The binder covers a patch on a KTSC domain-containing protein formed by a serine-rich loop near the N terminus, the neighbouring strands and a second short loop. It is a 93-residue minibinder that faces this surface with its third and fourth helices. Nothing here has been assayed: the structures and all changes in binding are a model's predictions.

Target sequence: MQRLPVSSSNIASIGYDAQSETLEVEFLDGSVYQYFNVPSGTYEGLMAASSHGSYLNSHVKGTYQYQKL

Starting binder sequence: SRERREKLRELRRLIREFKREAKKYKKVQKLLEKVLKYFEKGKPSKARRYMQKLVKEAKKAKLPPRIWNMFIRIWRVMVKILVILIKAARARQ

Structure prediction before any mutation:
């Protein structure tokens, strides 16, 4: 999955695959997580957010199943 | 480490290419050099702060697709170096 750079203290890049509804997040500690069944509107909100980390914590973590890659 | 030296060598080459191909994007070039400087000094916290500024400036510059793709390749190498440096710093604690 292709990821785009973001300006964040914790996140290096974010990608989204609309067909699989999978959000992929690369963190600056080297870890990569995939979140499943994430609607495109949530991805669009994440990319438009003033703080990607705060948005992820508020709208993605704890809501969607995930795996660490 | 060998991996860090290899990634730094690759980063220097990519930044040189960017400067040659993207001469008018001076703010982006200056921030690329700042990140490289702090990577070479082994100072990941300062390098990370400049990486945040760099992404903002690169997006603000509205780089043409070819130049943006060059920036993406640079960014990927920068993230790998940052991870190496952060892991090395944590191992010393």
């Amino acid at each position: 999955m292709q990821r785009l750079p973001v300006s964040s203290s914790n996140i290096a890049s974010i990608g989204y695959d609309a067909q699989s509804e999978t959000l992929e997040v690369e963190f600056l500690d080297g870890s990569v997580y995939q979140y499943f069944n994430v609607p495109s509107g949530t991805y669009e909100g994440l990319m438009a957010a003033s703080s990607h980390g705060s948005y992820l914590n508020s709208h993605v973590k704890g809501t969607y199943q995930y795996q660490k890659l | 480490s060998r991996e860090r030296r290899e990634k730094l060598r690759e980063l220097r080459r990519l930044i040189r290419e960017f400067k040659r191909e993207a001469k008018k994007y001076k703010k982006v070039q200056k921030l690329l050099e700042k990140v490289l400087k702090y990577f070479e000094k082994g100072k990941p916290s300062k390098a990370r702060r400049y990486m945040q500024k760099l992404v903002k400036e690169a997006k603000k510059a509205k780089l043409p697709p070819r130049i943006w793709n060059m920036f993406i390749r640079i960014w990927r190498v920068m993230v790998k170096i940052l991870v190496i440096l952060i892991k090395a710093a944590r191992a010393r604690q």

At the start, binder helix 3 follows the target loop from P5 to S8 through Q52, V55, K56 and K59, while its R48 rests on target L28. On helix 4, I72 and W75 meet target P5, W75 and V79 meet A12, and L82 and V83 reach the L28–G30 loop. All substitutions are in the binder, and each variant is built on and compared with the incumbent, the best design up to that point.

## Variant 1: V83A

V83A scores above the starting design and becomes the incumbent. On helix 4, valine lies against target D29 and G30, whereas alanine touches only D29. Since giving up a contact helps, the branched side chain may have been crowding the loop, and a lone methyl group may let the helix settle more comfortably.

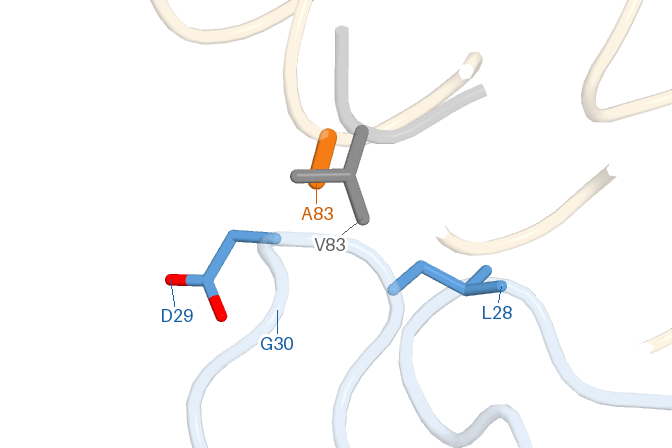
V83A beside target L28, D29 and G30, with the old side chain in gray, the new one in orange and target residues in blue. Dashes in these pictures mark polar contacts in a single prediction; the text goes by what most predictions agree on, which may be fewer bonds.

## Variant 2: V55I

With V55I, predicted affinity decreases sharply. Both side chains sit on helix 3 against target P5, V6 and S7, but the variant loses the packing of binder W75 on target A12 and brings binder R76 near the like-charged target R3. The extra carbon probably does not fit a snug site and shifts the binder.

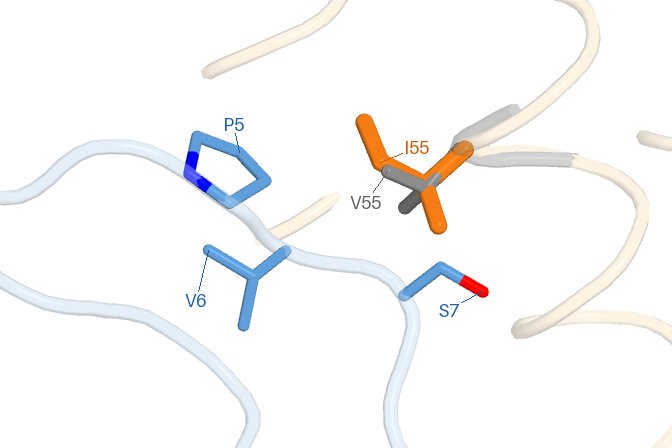
V55I with target P5, V6 and S7.

## Variant 3: I86M

Predicted affinity increases with I86M, which is carried forward alongside A83. The helix 4 isoleucine only grazes target L28 and D29, and methionine makes no persistent contact with the target. Elsewhere, binder R48 gains a hydrogen bond to the backbone of target S9. The benefit seems indirect, perhaps a small adjustment in how the helices sit once the branched side chain is gone.

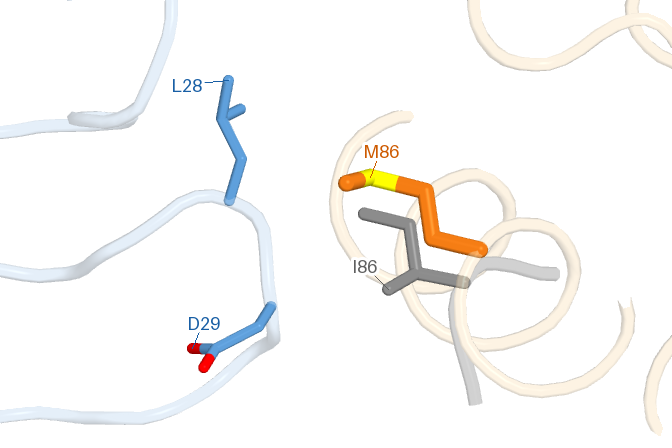
I86M with target L28 and D29.

## Variant 4: V79I

V79I scores far below the incumbent. In the incumbent, this helix 4 valine spans target A12 and L28. Isoleucine keeps only A12, and the hydrogen bond from binder R48 to target S9 disappears. A larger residue making fewer contacts suggests that it props the surfaces apart.

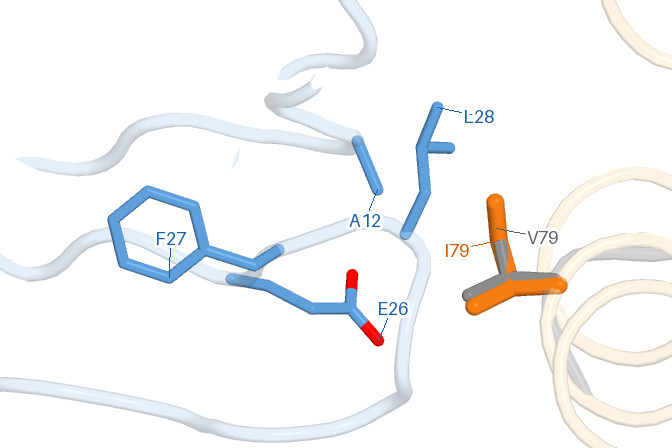
V79I with target A12, E26, F27 and L28.

## Variant 5: K56Q and W75M

Together, K56Q and W75M cause a large decrease in predicted affinity, and the model can no longer place the binder reliably. In the incumbent, K56 on helix 3 leans on target S7, while W75 on helix 4 covers P5 and A12 and hydrogen-bonds to the A12 backbone. Losing the tryptophan looks the more disruptive change, but this pair cannot separate the two effects.

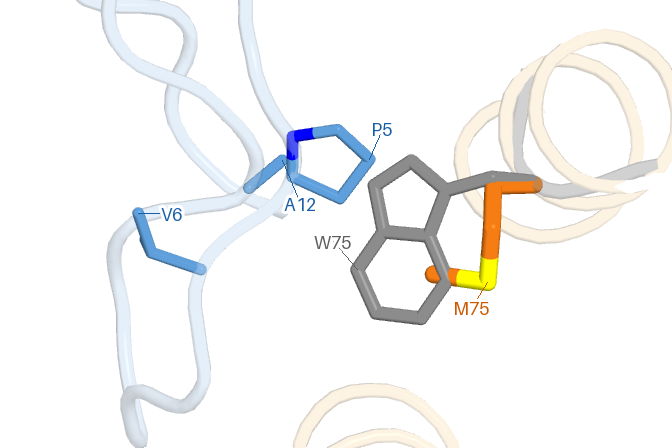
W75M with target P5, V6 and A12, the variant laid onto the earlier design's pose.

## Variant 6: W75N

The W75N variant falls far below the incumbent and has no dependable binding mode. Asparagine can donate a hydrogen bond, as the tryptophan ring does, but it is much shorter and offers little nonpolar surface to target P5 and A12. A polar group alone is apparently not enough here.

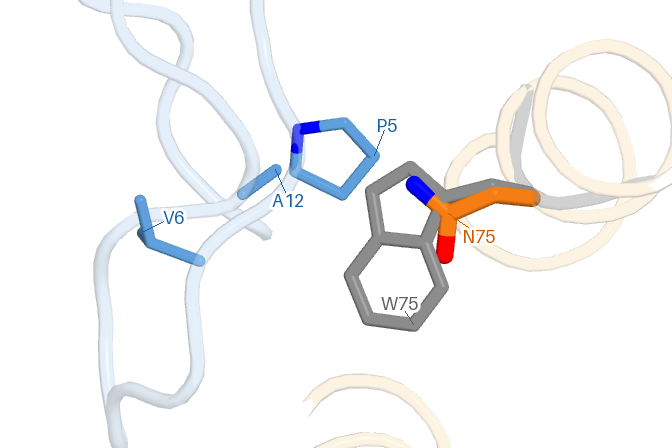
W75N superposed on the earlier design's pose, with target P5, V6 and A12.

## Variant 7: W75M

On its own, W75M also scores far below the incumbent, again with an uncertain placement. It is therefore sufficient for a loss like that of variant 5, leaving the effect of K56Q unknown. Methionine is hydrophobic but has neither a flat ring for target P5 nor a donor for the A12 backbone. Taken with W75N, this suggests that the site needs tryptophan's combination of breadth and hydrogen bonding.

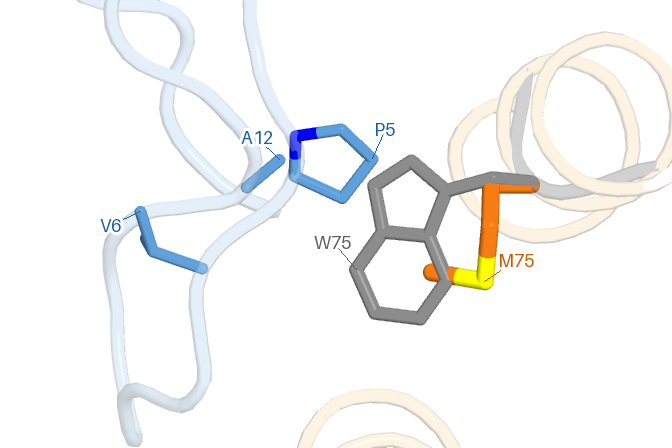
The single substitution W75M, overlaid on the earlier design's pose, with target P5, V6 and A12.

## Variant 8: K59I and A83Y

Predicted affinity decreases steeply when K59I is combined with A83Y. On helix 3, lysine's hydrogen bond to the target P5 backbone gives way to a glancing contact from isoleucine. On helix 4, tyrosine touches target G30 as well as D29, as valine did originally. Crowding at position 83 would fit variant 1, although this pair alone cannot apportion the loss.

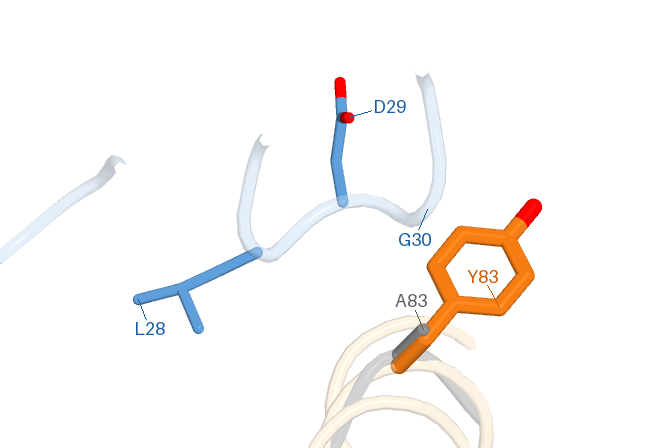
A83Y with target L28, D29 and G30.

## Variant 9: L82Y

L82Y scores well below the incumbent, a large loss that leaves the binder without a reliable position. The helix 4 leucine makes a nonpolar contact with target L28. Tyrosine brings a ring tipped with a hydroxyl, and that polar tip may be hard to accommodate, though there are no trustworthy new contacts to confirm this.

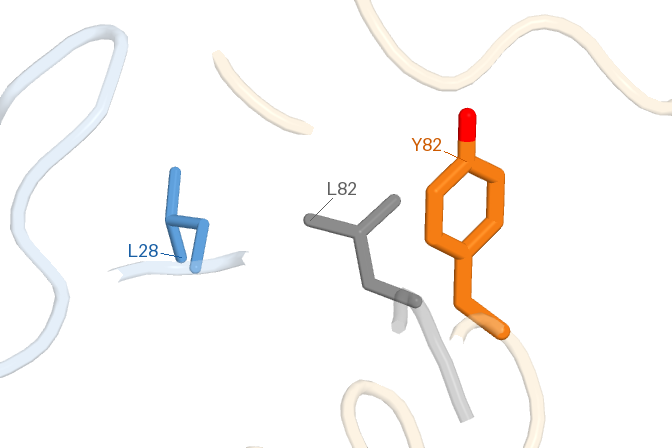
L82Y beside target L28, with the variant placed in the earlier design's pose.

## Variant 10: V79Q

A large decrease in predicted affinity follows V79Q, and the model settles on no convincing complex. Glutamine puts a longer, polar side chain where valine fits against the nonpolar target residues A12 and L28. Together with V79I, the result points to a space suited to a compact hydrophobic residue.

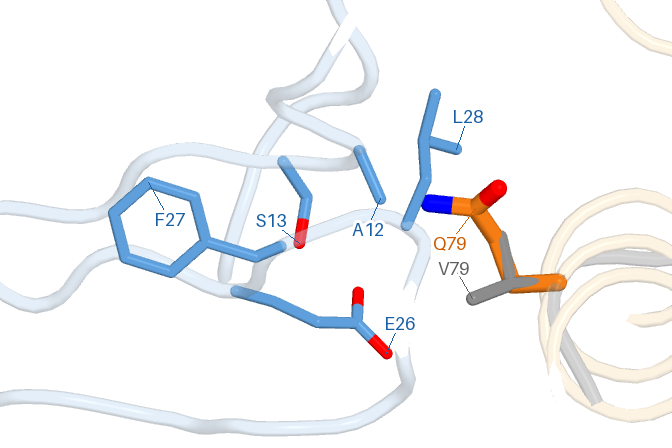
V79Q laid onto the earlier design's pose, with target A12, S13, E26, F27 and L28.

## Variant 11: Q52N

Q52N scores much lower than the incumbent. The helix 3 glutamine packs against target S8, and its backbone hydrogen-bonds to S7. Asparagine instead touches S7 and bonds to the S8 backbone, while binder R48 loses its bond to target S9. Shortening the side chain by one methylene appears to rearrange the polar contacts along the serine loop, and the new bond does not compensate.

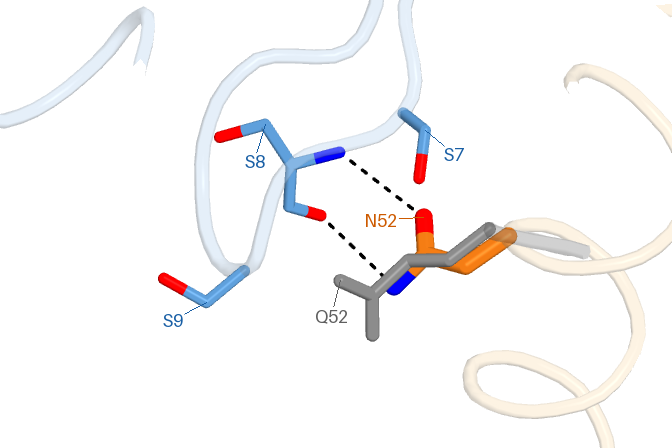
Q52N with target S7, S8 and S9.

## Variant 12: I72L and L82F

The pair I72L and L82F scores above the incumbent and replaces it, retaining A83 and M86. Both helix 4 positions keep their target partners, P5 for residue 72 and L28 for residue 82. Better hydrophobic fit is plausible, but the contacts do not reveal the cause and neither substitution can be credited alone. The tolerance of phenylalanine does suggest that the hydroxyl, more than the ring, was the difficulty in L82Y.

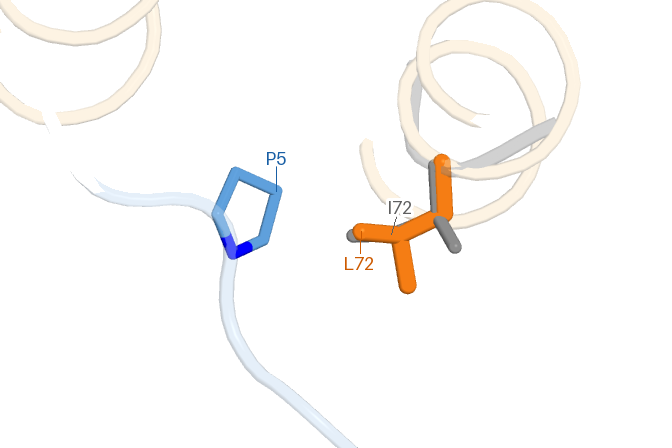
I72L with target P5.

## Variant 13: V55Y

Predicted affinity decreases greatly with V55Y, and no well-defined binding mode remains. Valine nestles against target P5, V6 and S7, where even isoleucine was costly. A bulky aromatic ring most likely keeps helix 3 from approaching this loop.

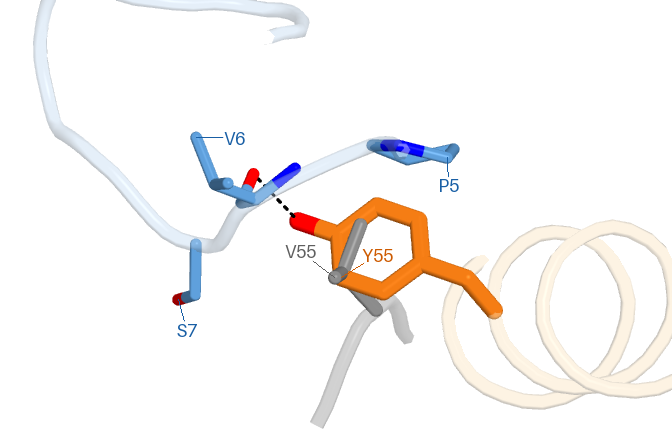
V55Y with target P5, V6 and S7.

## Variant 14: V55P

V55P likewise lands far below the incumbent, with the binder's position in doubt. Proline is close to valine in size, but it lacks the backbone NH that a helix needs and tends to introduce a kink. The contact with target P5, V6 and S7 thus seems to require a regular helix as well as a close-fitting side chain.

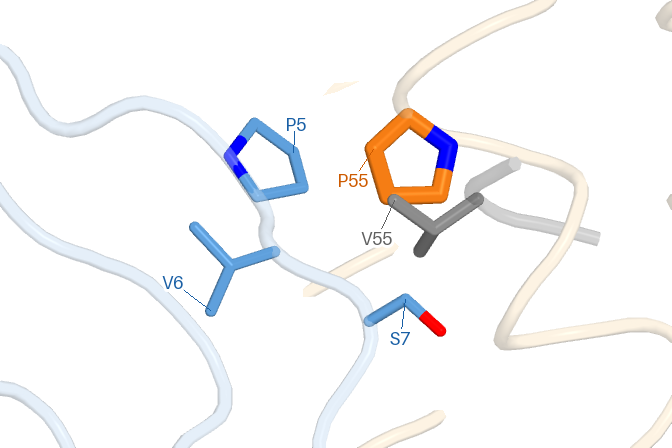
V55P with target P5, V6 and S7.

## Variant 15: A83L

With A83L, the design scores far below the incumbent and cannot be placed with confidence. Alanine sits against target D29, and leucine adds three carbons beside this loop. The likeliest explanation is lack of room, in keeping with the earlier valine and tyrosine results.

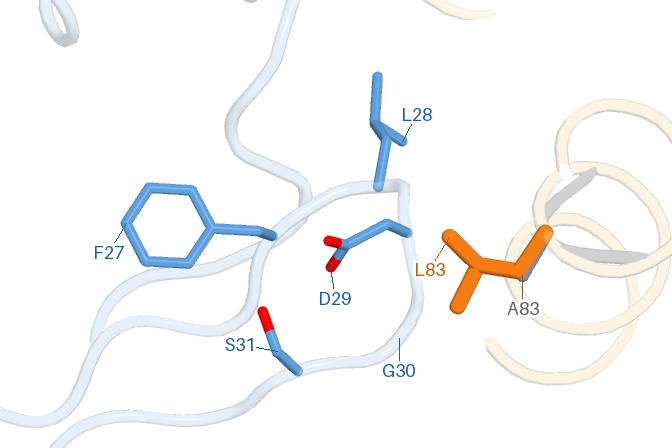
A83L superposed on the earlier design's pose, with target F27, L28, D29, G30 and S31.

## Variant 16: L72S

L72S decreases predicted affinity, though less drastically than the preceding substitutions. Leucine lies against the ring of target P5, whereas the short, polar serine holds no lasting contact. The loss is consistent with removing a useful piece of nonpolar packing.

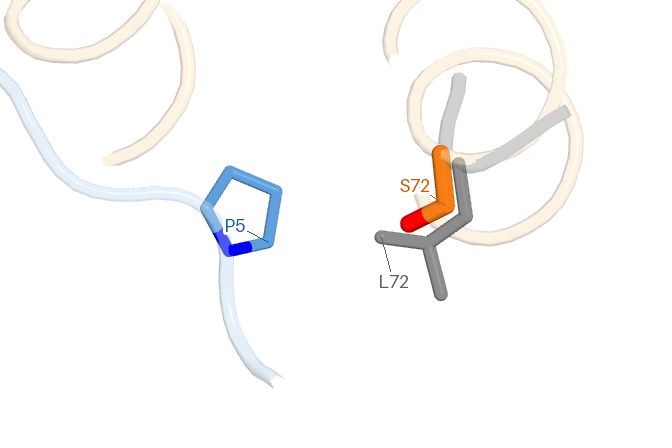
L72S with target P5.

## Variant 17: A83V

Restoring the original valine with A83V brings a large decrease in predicted affinity. Alanine's contact with target D29 gives way to an uncertain placement of the whole binder, even though the starting design accommodated valine. The direction agrees with variant 1, and the substitutions adopted since then may have left still less room here.

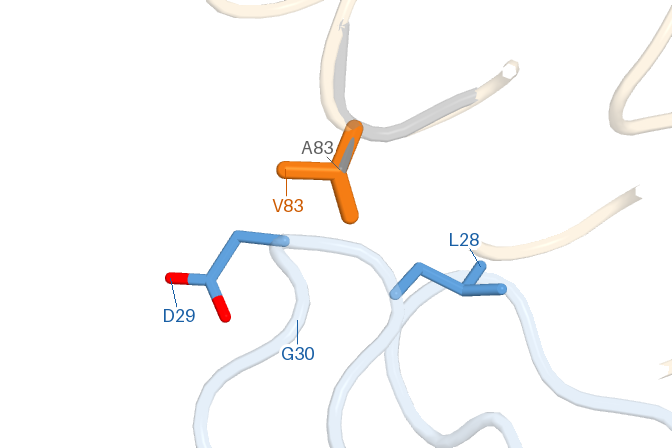
A83V overlaid on the earlier design's pose, with target L28, D29 and G30.

## Variant 18: K59I

K59I alone scores about level with the incumbent, which stays in place. Lysine's hydrogen bond to the target P5 backbone is lost and isoleucine only brushes P5, while binder Q52 picks up a contact with target S9. The bond appears dispensable, or its loss is offset. This points to A83Y as the main liability in variant 8, although that variant was built on an earlier incumbent.

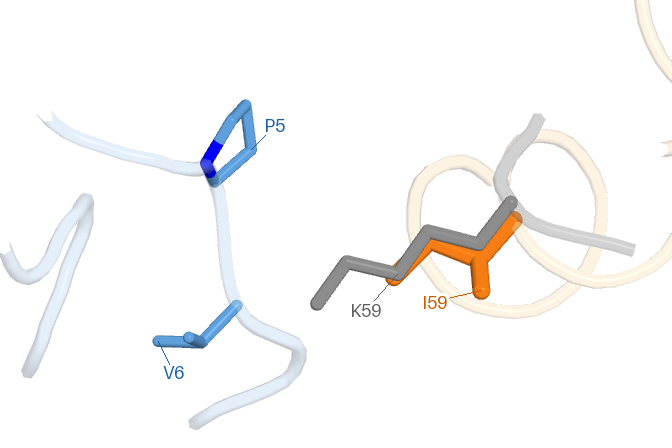
K59I with target P5 and V6.

## Variant 19: L72A

Predicted affinity decreases with L72A. Like serine, alanine fails to maintain leucine's contact with target P5. Because alanine is nonpolar and favors helices, the shortcoming the two share is probably insufficient reach.

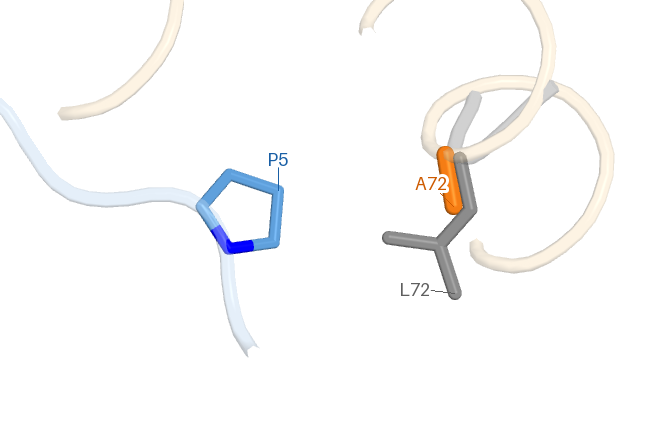
L72A with target P5.

## The resulting design

The best design overall is variant 12, which carries I72L, L82F, V83A and I86M. It scores far above the starting design, and its interface is predicted with confidence.

Final binder sequence: SRERREKLRELRRLIREFKREAKKYKKVQKLLEKVLKYFEKGKPSKARRYMQKLVKEAKKAKLPPRIWNMFLRIWRVMVKIFAILMKAARARQ

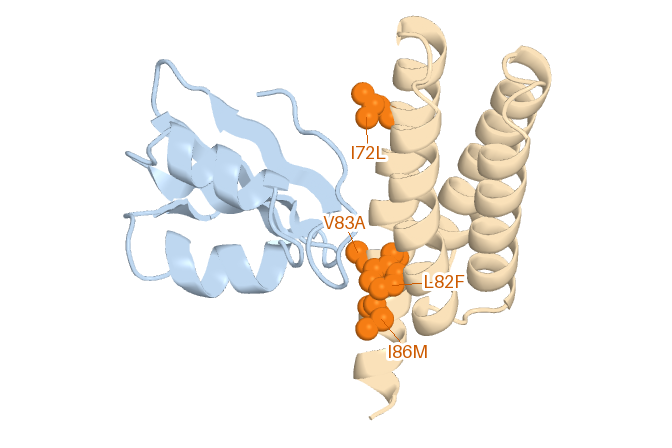
The whole final complex, with the target in pale blue, the binder in pale orange and the side chains that differ from the start as orange spheres.

The predictions favor a binder that surrounds target P5 with closely fitted nonpolar side chains. In this design they are V55, W68, L72 and W75, although W68 was never varied. Position 55 is best served by valine, and position 72 by a hydrophobic residue long enough to reach the proline. Tryptophan at 75 appears central, bridging target P5 and A12 while hydrogen-bonding to the A12 backbone.

Around target L28, the model prefers a compact valine at binder position 79 and a wholly nonpolar residue, leucine or phenylalanine, at 82. Alanine is favored at 83, opposite target D29, and methionine is preferred to isoleucine at 86 despite making no steady contact. Along the target's serine loop, binder Q52 and the bond from binder R48 to the S9 backbone are worth preserving, whereas position 59 tolerates the loss of its lysine.

The changes predicted to weaken binding, and so to be avoided, are extra bulk at 55, 79 or 83, proline at 55, polar groups at 79 or 82, shorter side chains at 52 or 72, and replacement of W75. At this surface, a close fit seems to count for more than additional contacts.